Design review of a nanobody against a Pseudomonas DUF2441 domain-containing protein

The starting design is a 115-residue nanobody that lies against a helix and the neighboring loops of a DUF2441 domain-containing protein from Pseudomonas, using its framework as well as all three CDRs. Every structure and binding outcome here is a computed prediction, with no experiment behind it.

Target sequence: MDLYTVDRLGALASGMECGLVEHQDINPQAIADLIKEFCPGGISRHGDRYLASMPSGDSVTDANTEMLFELVRQAKYPDRPSRYQSIFAVDTIDAARLFAGTYGNYPCNIYQLNSPGAFRADMGLLDARYSEVRKVWHANRYWQGLPHPDAQPFWEYLVPCPVVIGALV

Starting design: QVQLQESGGGLVQPGGSLRLSCAASGSISDFLSLGWYRQPPGKQREWVATIRDSGSIRYADSVKGRFAISRDNAKNTVYLQMNDLKPEDTAVYYCNAFMPSNNSWGQGTQVTVSS

Predicted complex (target, then binder):
Amino acid sequence: MDLYTVDRLGALASGMECGLVEHQDINPQAIADLIKEFCPGGISRHGDRYLASMPSGDSVTDANTEMLFELVRQAKYPDRPSRYQSIFAVDTIDAARLFAGTYGNYPCNIYQLNSPGAFRADMGLLDARYSEVRKVWHANRYWQGLPHPDAQPFWEYLVPCPVVIGALV
Amino acid sequence: QVQLQESGGGLVQPGGSLRLSCAASGSISDFLSLGWYRQPPGKQREWVATIRDSGSIRYADSVKGRFAISRDNAKNTVYLQMNDLKPEDTAVYYCNAFMPSNNSWGQGTQVTVSS
């Protein structure tokens, strides 16, 4: 299955391995320990942005909604890949170009990915503009791979790190 | 789901101008982005311009300085002002209103730039 990832920040290249990182300079040590406990083996760039840092720029969702989804995953769906340990992809070039046009910094390269271990979920469920109890319901649907109940799905793929970046599209 | 309808396309000479409109059947204020994409003959659809809910505006390099995207929330309409048109701007132009839970495309309007 051909998947496509958008290089929003110009940090990717063909043949590059995107791995998990254990950051060494997080203070106080109690916070660094908490990140290790929460994400054994390290975090992806997404995890760095939404768990270890304060996100900036254009975003699909917010940090509170990301944490809510991860807590639901850990409690009920531990076999699903964590968003904090994944790279994200879509399954059509048109969807990648739309995502790049919406969220990307120009110029915005698109790369192919291999899909081993990829998990398909509906990005529409990550919308932070709902009550907290509704977001818990959406998180359960997300980790079940179910669509948003009131909308057409926008499918994303969580590709667990490490992953090798494929050809430039 | 909001329905989008483009208008304002047509045949124009190089150096000319056109203004595209995209009328929405509902509120455009709830989307993360409003944008224009185009599909040149025999090519894949490409990004042209985006206006974000924040008000941030971005353009493809090929149109920067010649095209201007704007919105009128009261009329639920998105515009693309196209100036100094070139033959390579020939394409079907599509309006997009995007939220992950509500991704809407128009049917497209043909723009042809030809002497």

Numbering runs sequentially along each chain and follows no antibody scheme. The binder's framework holds the helix, with Y37 and W105 against target L98, Q44 hydrogen-bonded to target R97, and R45 in a salt bridge with target D94. In CDR2, R52 pairs with target D58 and joins T50 and R58 in bonding to the backbone at the helix's end. CDR1 residues L32 and S33 meet target Y103 and T102. In CDR3, F98 nestles among target L98, T102, Y103 and F154, while the next few residues run along target R129, M123 and G124.

Round 1 introduces N103F into the starting design and is predicted to preserve binding. This CDR3 asparagine only grazes target L98 and F154, whereas the phenylalanine rests against target Q152, P153 and F154, and binder S101 gains a hydrogen bond to target D127. The contacts do not explain why these additions bring no benefit. The edit is not kept.

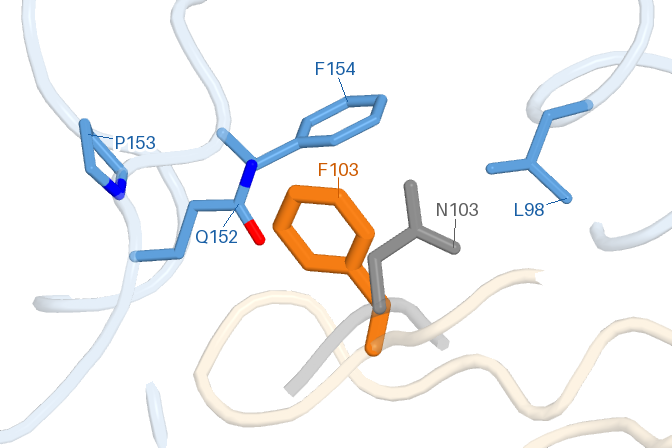
N103F is shown with the old side chain in gray, the new one in orange, and target L98, Q152, P153 and F154 in blue. Here and below, any dashes link polar atoms that lie close in one sampled model; the text follows the consensus of the predictions, so the two can differ.

In round 2, the predicted effect of P100F/N102Q on binding is strongly detrimental. In CDR3, P100 lies against target M123 and N102 has no lasting contact. The variant cannot be placed reliably on the target. Trading a rigid proline for a bulky ring may disturb the loop, but the two edits cannot be judged separately.

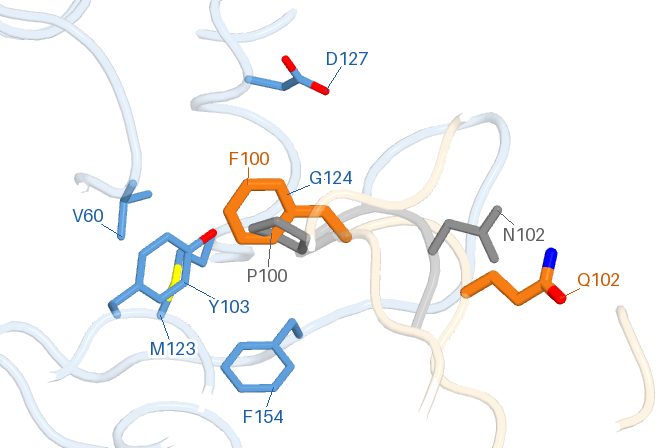
P100F/N102Q is shown with target V60, Y103, M123, G124, D127 and F154.

The round 3 variant, L32I/N96R, is a much weaker predicted binder than the starting design. Binder L32 had leaned on target Y103, and binder N96, at the base of CDR3, had brushed target L98. No dependable pose remains. Either the isoleucine's earlier branch point or a long, charged arginine beside the target's leucine could be responsible.

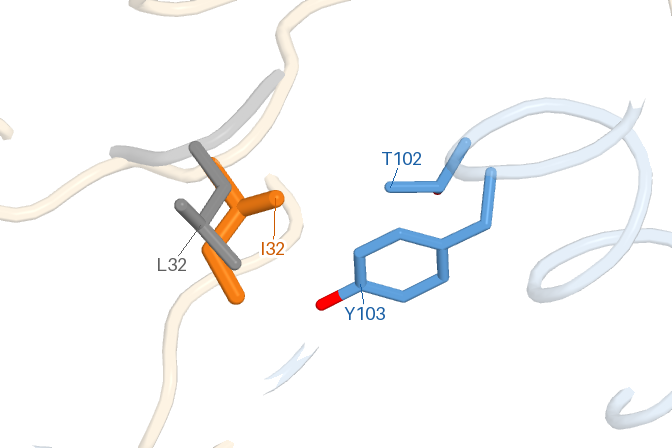
L32I is laid onto the earlier design's pose beside target T102 and Y103.

Built into the starting design in round 4, M99R tightens predicted binding. The CDR3 methionine rests against target R129. The arginine keeps that contact and adds a salt bridge to target D127, which seems to outweigh the cost of bringing two positive side chains close together. M99R is carried forward.

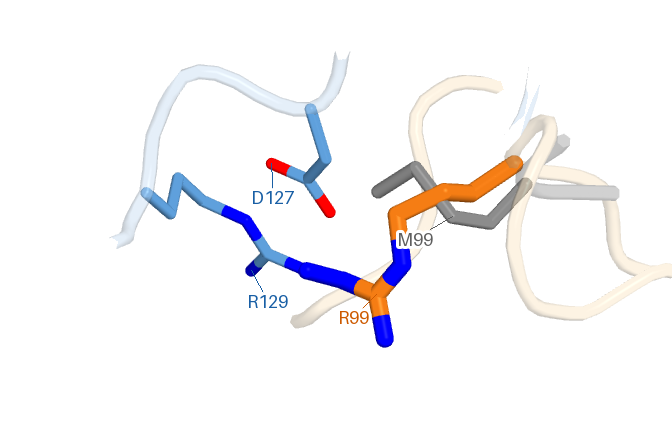
M99R is shown with target D127 and R129.

In round 5, R52K/S101G has a severely unfavorable effect on computed binding. In the best design so far, R52 pairs with target D58, lies against target Y103 and bonds to the backbone of target T102 and G104, while binder S101 touches target G124. The variant finds no settled position. Lysine keeps the charge but lacks arginine's broad hydrogen-bonding group, and glycine may slacken CDR3, so either edit could contribute.

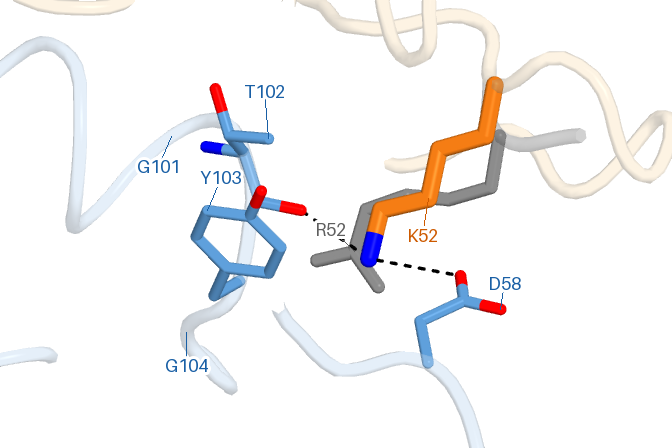
R52K is shown with target D58, G101, T102, Y103 and G104.

As a variant of the best design so far, S101R in round 6 is predicted to be a far weaker binder. The serine sits against target G124, and with arginine there is no trustworthy pose. This edit stands alone, and it suggests that the spot cannot take so long a side chain, or another positive charge near binder R99 and target R129.

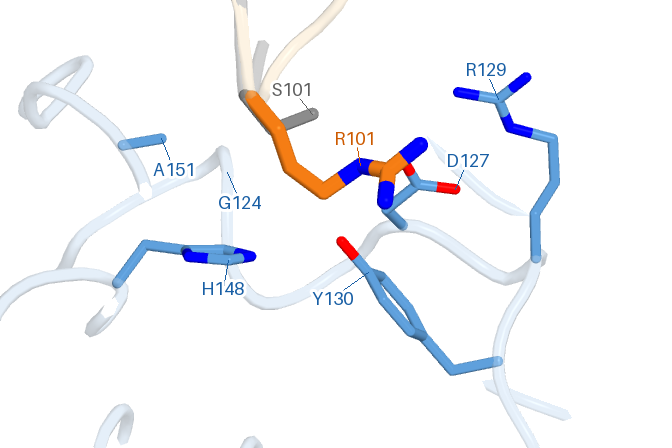
S101R is laid onto the earlier design's pose among target G124, D127, R129, Y130, H148 and A151.

Added to the best design so far in round 7, L32D strengthens predicted binding. The CDR1 leucine simply rests on target Y103. The aspartate still does so, but also hydrogen-bonds to that tyrosine and forms a salt bridge with target R129, which may ease the repulsion felt by binder R99. Elsewhere, binder R52 gains a bond to the backbone of target G101. Binder T50 and R58 lose their bonds to target G101 and G104 respectively, and binder Q44 no longer packs against target R97. L32D is carried forward with M99R.

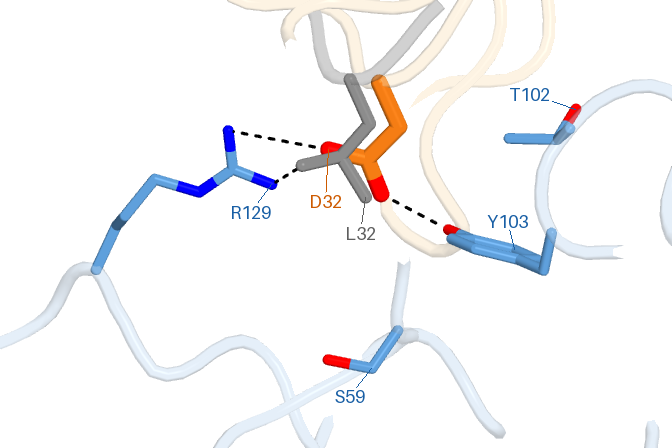
L32D is shown with target S59, T102, Y103 and R129.

In round 8, the effect of S33Y on modelled binding is highly detrimental. The small CDR1 serine fits against target T102 and hydrogen-bonds to it, whereas the tyrosine variant has no clear placement. There is probably too little room for a ring so close to the helix.

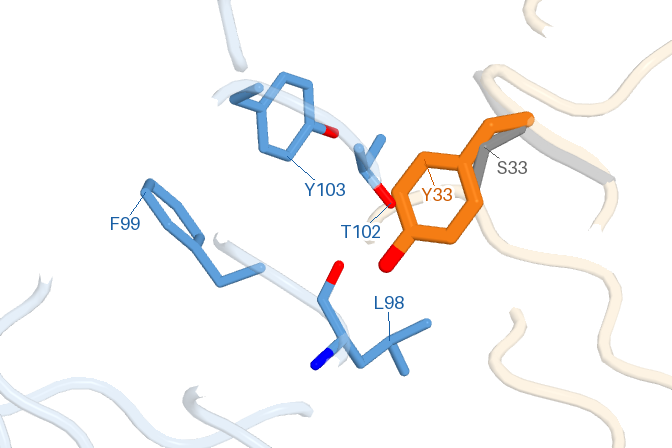
S33Y is laid onto the earlier design's pose beside target L98, F99, T102 and Y103.

Round 9 tries R52G, which yields a much weaker predicted binder. By now this arginine bridges to target D58, bonds to the backbone of target A100, G101, T102 and G104, and lies along target T102 and Y103. Glycine removes the whole side chain, and the pose becomes uncertain. Free carbonyls at the end of a helix suit a positively charged donor, so binder R52 appears to be an anchor.

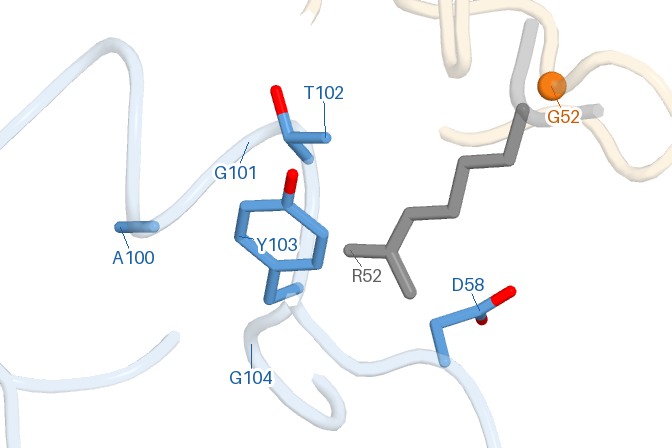
R52G is laid onto the earlier design's pose with target D58 and A100 through G104.

Placed in the best design so far in round 10, R58Y/F98I greatly loosens predicted binding. Binder R58 only skims target G104 and Y106 at this stage, while binder F98 fills the space among target L98, T102, Y103 and F154. No reliable complex emerges. Loss of the well-packed ring is the likelier cause, although the pairing leaves that unproven.

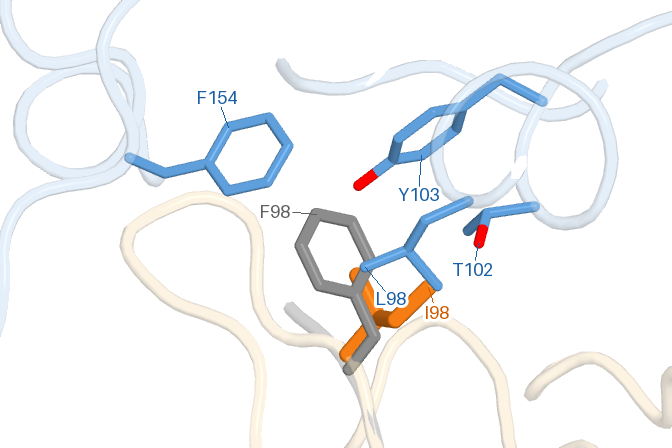
F98I is laid onto the earlier design's pose among target L98, T102, Y103 and F154.

In round 11, R52Y has a sharply negative effect on predicted binding. As with glycine, the binder has no well-defined position. Tyrosine supplies bulk and a hydroxyl, but it cannot reproduce the salt bridge to target D58 or the spread of bonds to the helix end. Size alone therefore seems insufficient here.

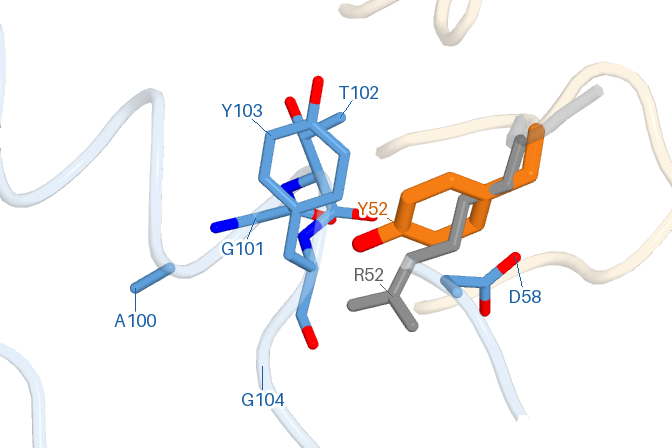
R52Y is laid onto the earlier design's pose with target D58 and A100 through G104.

The round 12 variant, S54A/F98L, is expected to bind far more weakly than the best design so far. In CDR2, alanine removes the hydroxyl that bonds S54 to target D58. In CDR3, leucine offers a smaller, nonaromatic surface to target L98, T102, Y103 and F154. With no credible pose and two changes at once, the loss cannot be assigned to either.

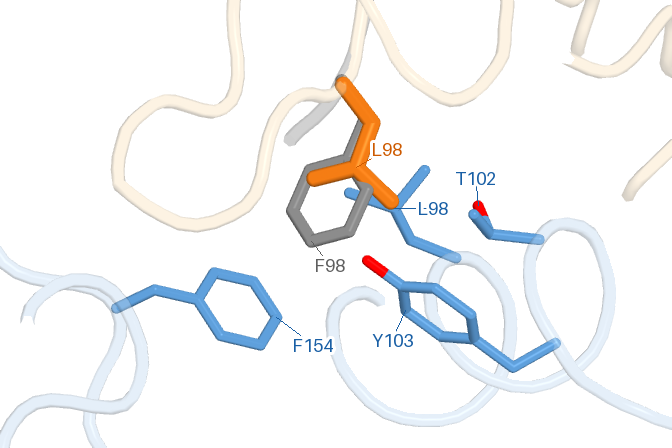
F98L is laid onto the earlier design's pose among target L98, T102, Y103 and F154.

Introduced in round 13, S54I/F98Y weakens predicted binding by a wide margin. The binder adopts a different pose. Its position 54 leaves target D58, and the isoleucine settles against target I26, I31 and L51, with a backbone-to-backbone bond to target N27. Binder Y98 meets target S53 and P55 in place of the phenylalanine's usual partners. These contacts belong to another arrangement and say little about how either edit fits the original site.

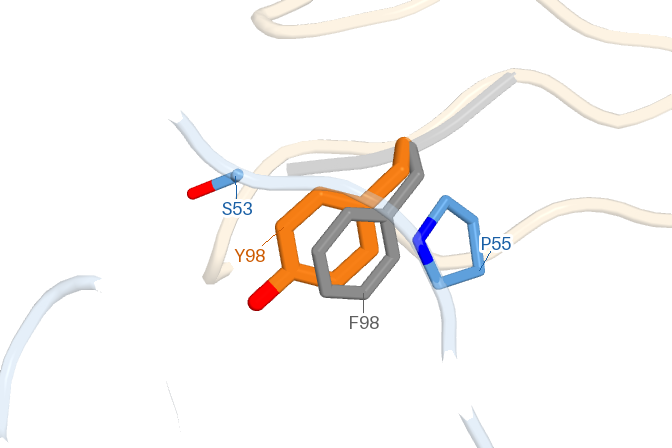
F98Y is shown with target S53 and P55, with the earlier binder laid onto the variant's pose.

In round 14, the computed effect of D30E/S101W on binding is strongly unfavorable. In CDR1, D30 makes only glancing contact with target R129, whereas binder S101 sits against target G124 and hydrogen-bonds to target D127. The variant's placement is unresolved. Crowding by tryptophan would agree with the S101R result, though this round does not isolate it.

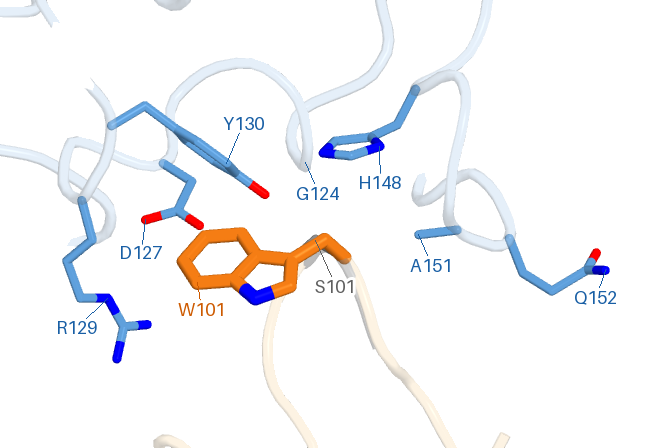
S101W is shown with target G124, D127, R129, Y130, H148, A151 and Q152.

As a variant of the best design so far, S33A/R58P in round 15 is a stronger predicted binder. Alanine gives up the serine's hydrogen bond to target T102 but stays packed against it. Proline replaces an arginine that scarcely reached target G104 and Y106, and makes no consistent contact itself. Hydrogen bonds appear between the backbone of binder D30 and target R129, and from binder Y37 and T50 to the backbone of target L98 and G101 respectively. Packing is lost between binder R52 and target T102, and between binder P100 and target M123. The interface may be settling into a better fit, but neither edit can take the credit alone. Both are carried forward with L32D and M99R.

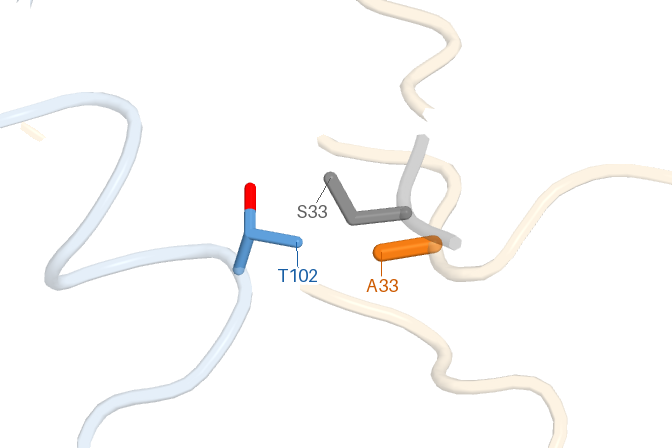
S33A is shown with target T102.

Made on its own in round 16, F98Y greatly loosens predicted binding. The tyrosine touches the same target residues as the phenylalanine: L98, T102, Y103, M123 and F154. Binder D61 gains packing and a backbone hydrogen bond with target Y106, while binder Q44 and S101 lose their packing against target I93 and G124 respectively. These shifts do not readily explain so large a drop. One possibility is that the added hydroxyl is costly to bury in a mostly nonpolar pocket.

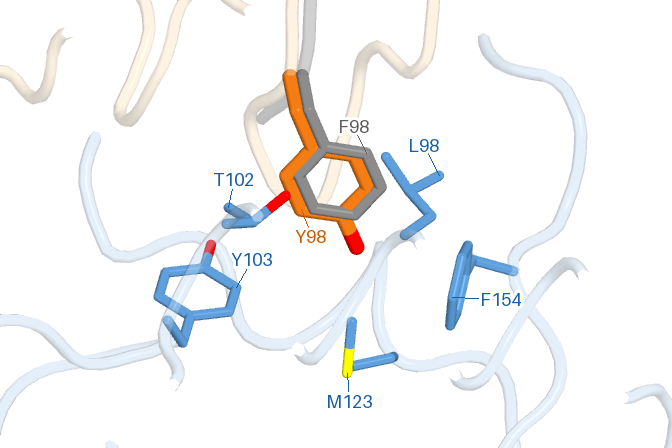
F98Y is shown with target L98, T102, Y103, M123 and F154.

In round 17, the effect of P100V/S101G on predicted binding is very detrimental. Valine keeps the proline's contacts with target V60 and G124 and exchanges target D127 for M123. Glycine loses the serine's packing and its hydrogen bonds to target D127 and Y130, retaining only faint contact with target G124, A151 and Q152. In CDR1, D30 loses its backbone bond to target R129, and D32 its packing against target Y103. The missing bonds and a more flexible CDR3 plausibly act together.

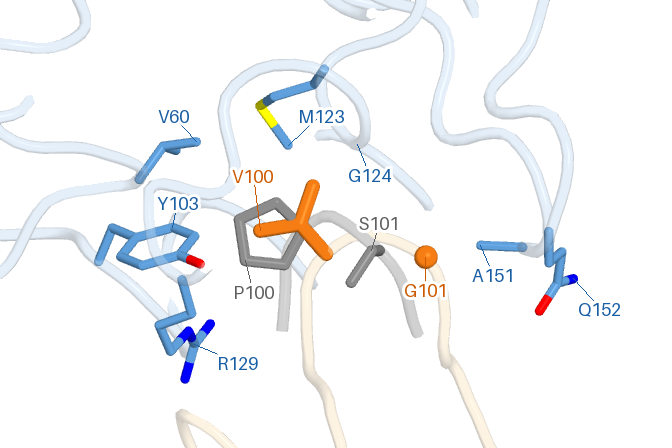
P100V/S101G is shown with target V60, Y103, M123, G124, R129, A151 and Q152.

The round 18 variant, D30E, is predicted to bind about as well as the best design so far. Both residues bond to target R129 through their own backbone, which may be why side-chain length matters little. Contact with target M123 passes from binder F98 to binder P100. The edit is not kept.

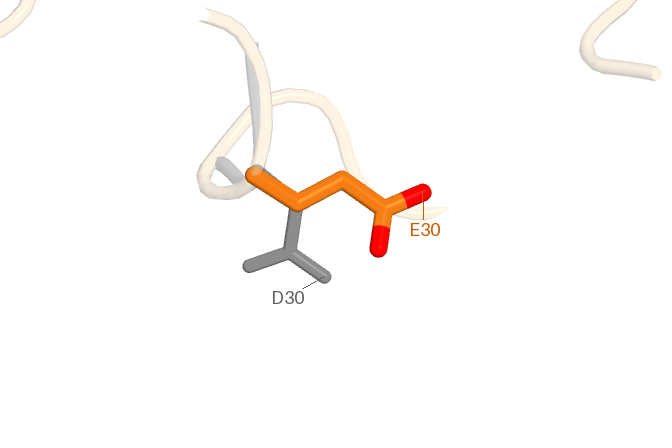
D30E is shown with no target residue close enough to be drawn.

The best design overall comes from round 15 and carries L32D/S33A/R58P/M99R. Its interface is modelled with confidence, and its predicted binding is far better than that of the starting design.

Final design: QVQLQESGGGLVQPGGSLRLSCAASGSISDFDALGWYRQPPGKQREWVATIRDSGSIPYADSVKGRFAISRDNAKNTVYLQMNDLKPEDTAVYYCNAFRPSNNSWGQGTQVTVSS

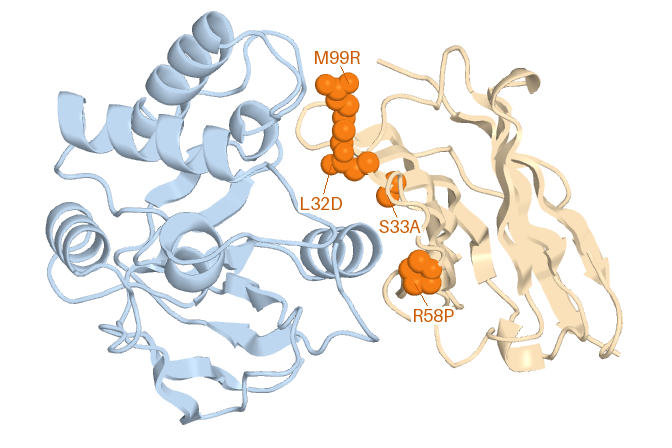
The whole final complex is shown with the target in pale blue, the binder in pale orange, and the side chains that differ from the start as orange spheres.

The predictions favor a binder built around F98 and R52. Phenylalanine at binder position 98 suits the pocket formed by target L98, T102, Y103, M123 and F154. Tyrosine is much worse there, and isoleucine and leucine also fare badly, though only tested alongside other edits. Arginine at binder position 52 links target D58 to the backbone at the helix end. Neither glycine nor tyrosine replaces it, and lysine appears only in an unfavorable pair. Binder Y37, Q44, R45, W47 and W105 line the helix, but these framework positions are untested.

Around that core, the predictions favor complementary charges, with aspartate at binder position 32 for target R129 and Y103, and arginine at binder position 99 for target D127. They also favor compact residues where the surfaces meet closely: binder A33, which arrives together with P58, and binder P100 and S101 against the target stretch around G124 and D127. D30E and N103F are tolerated without predicted gain. The changes to avoid are bulky side chains at binder positions 33 and 101, replacing the CDR3 proline and serine together, and giving up binder R52 or F98.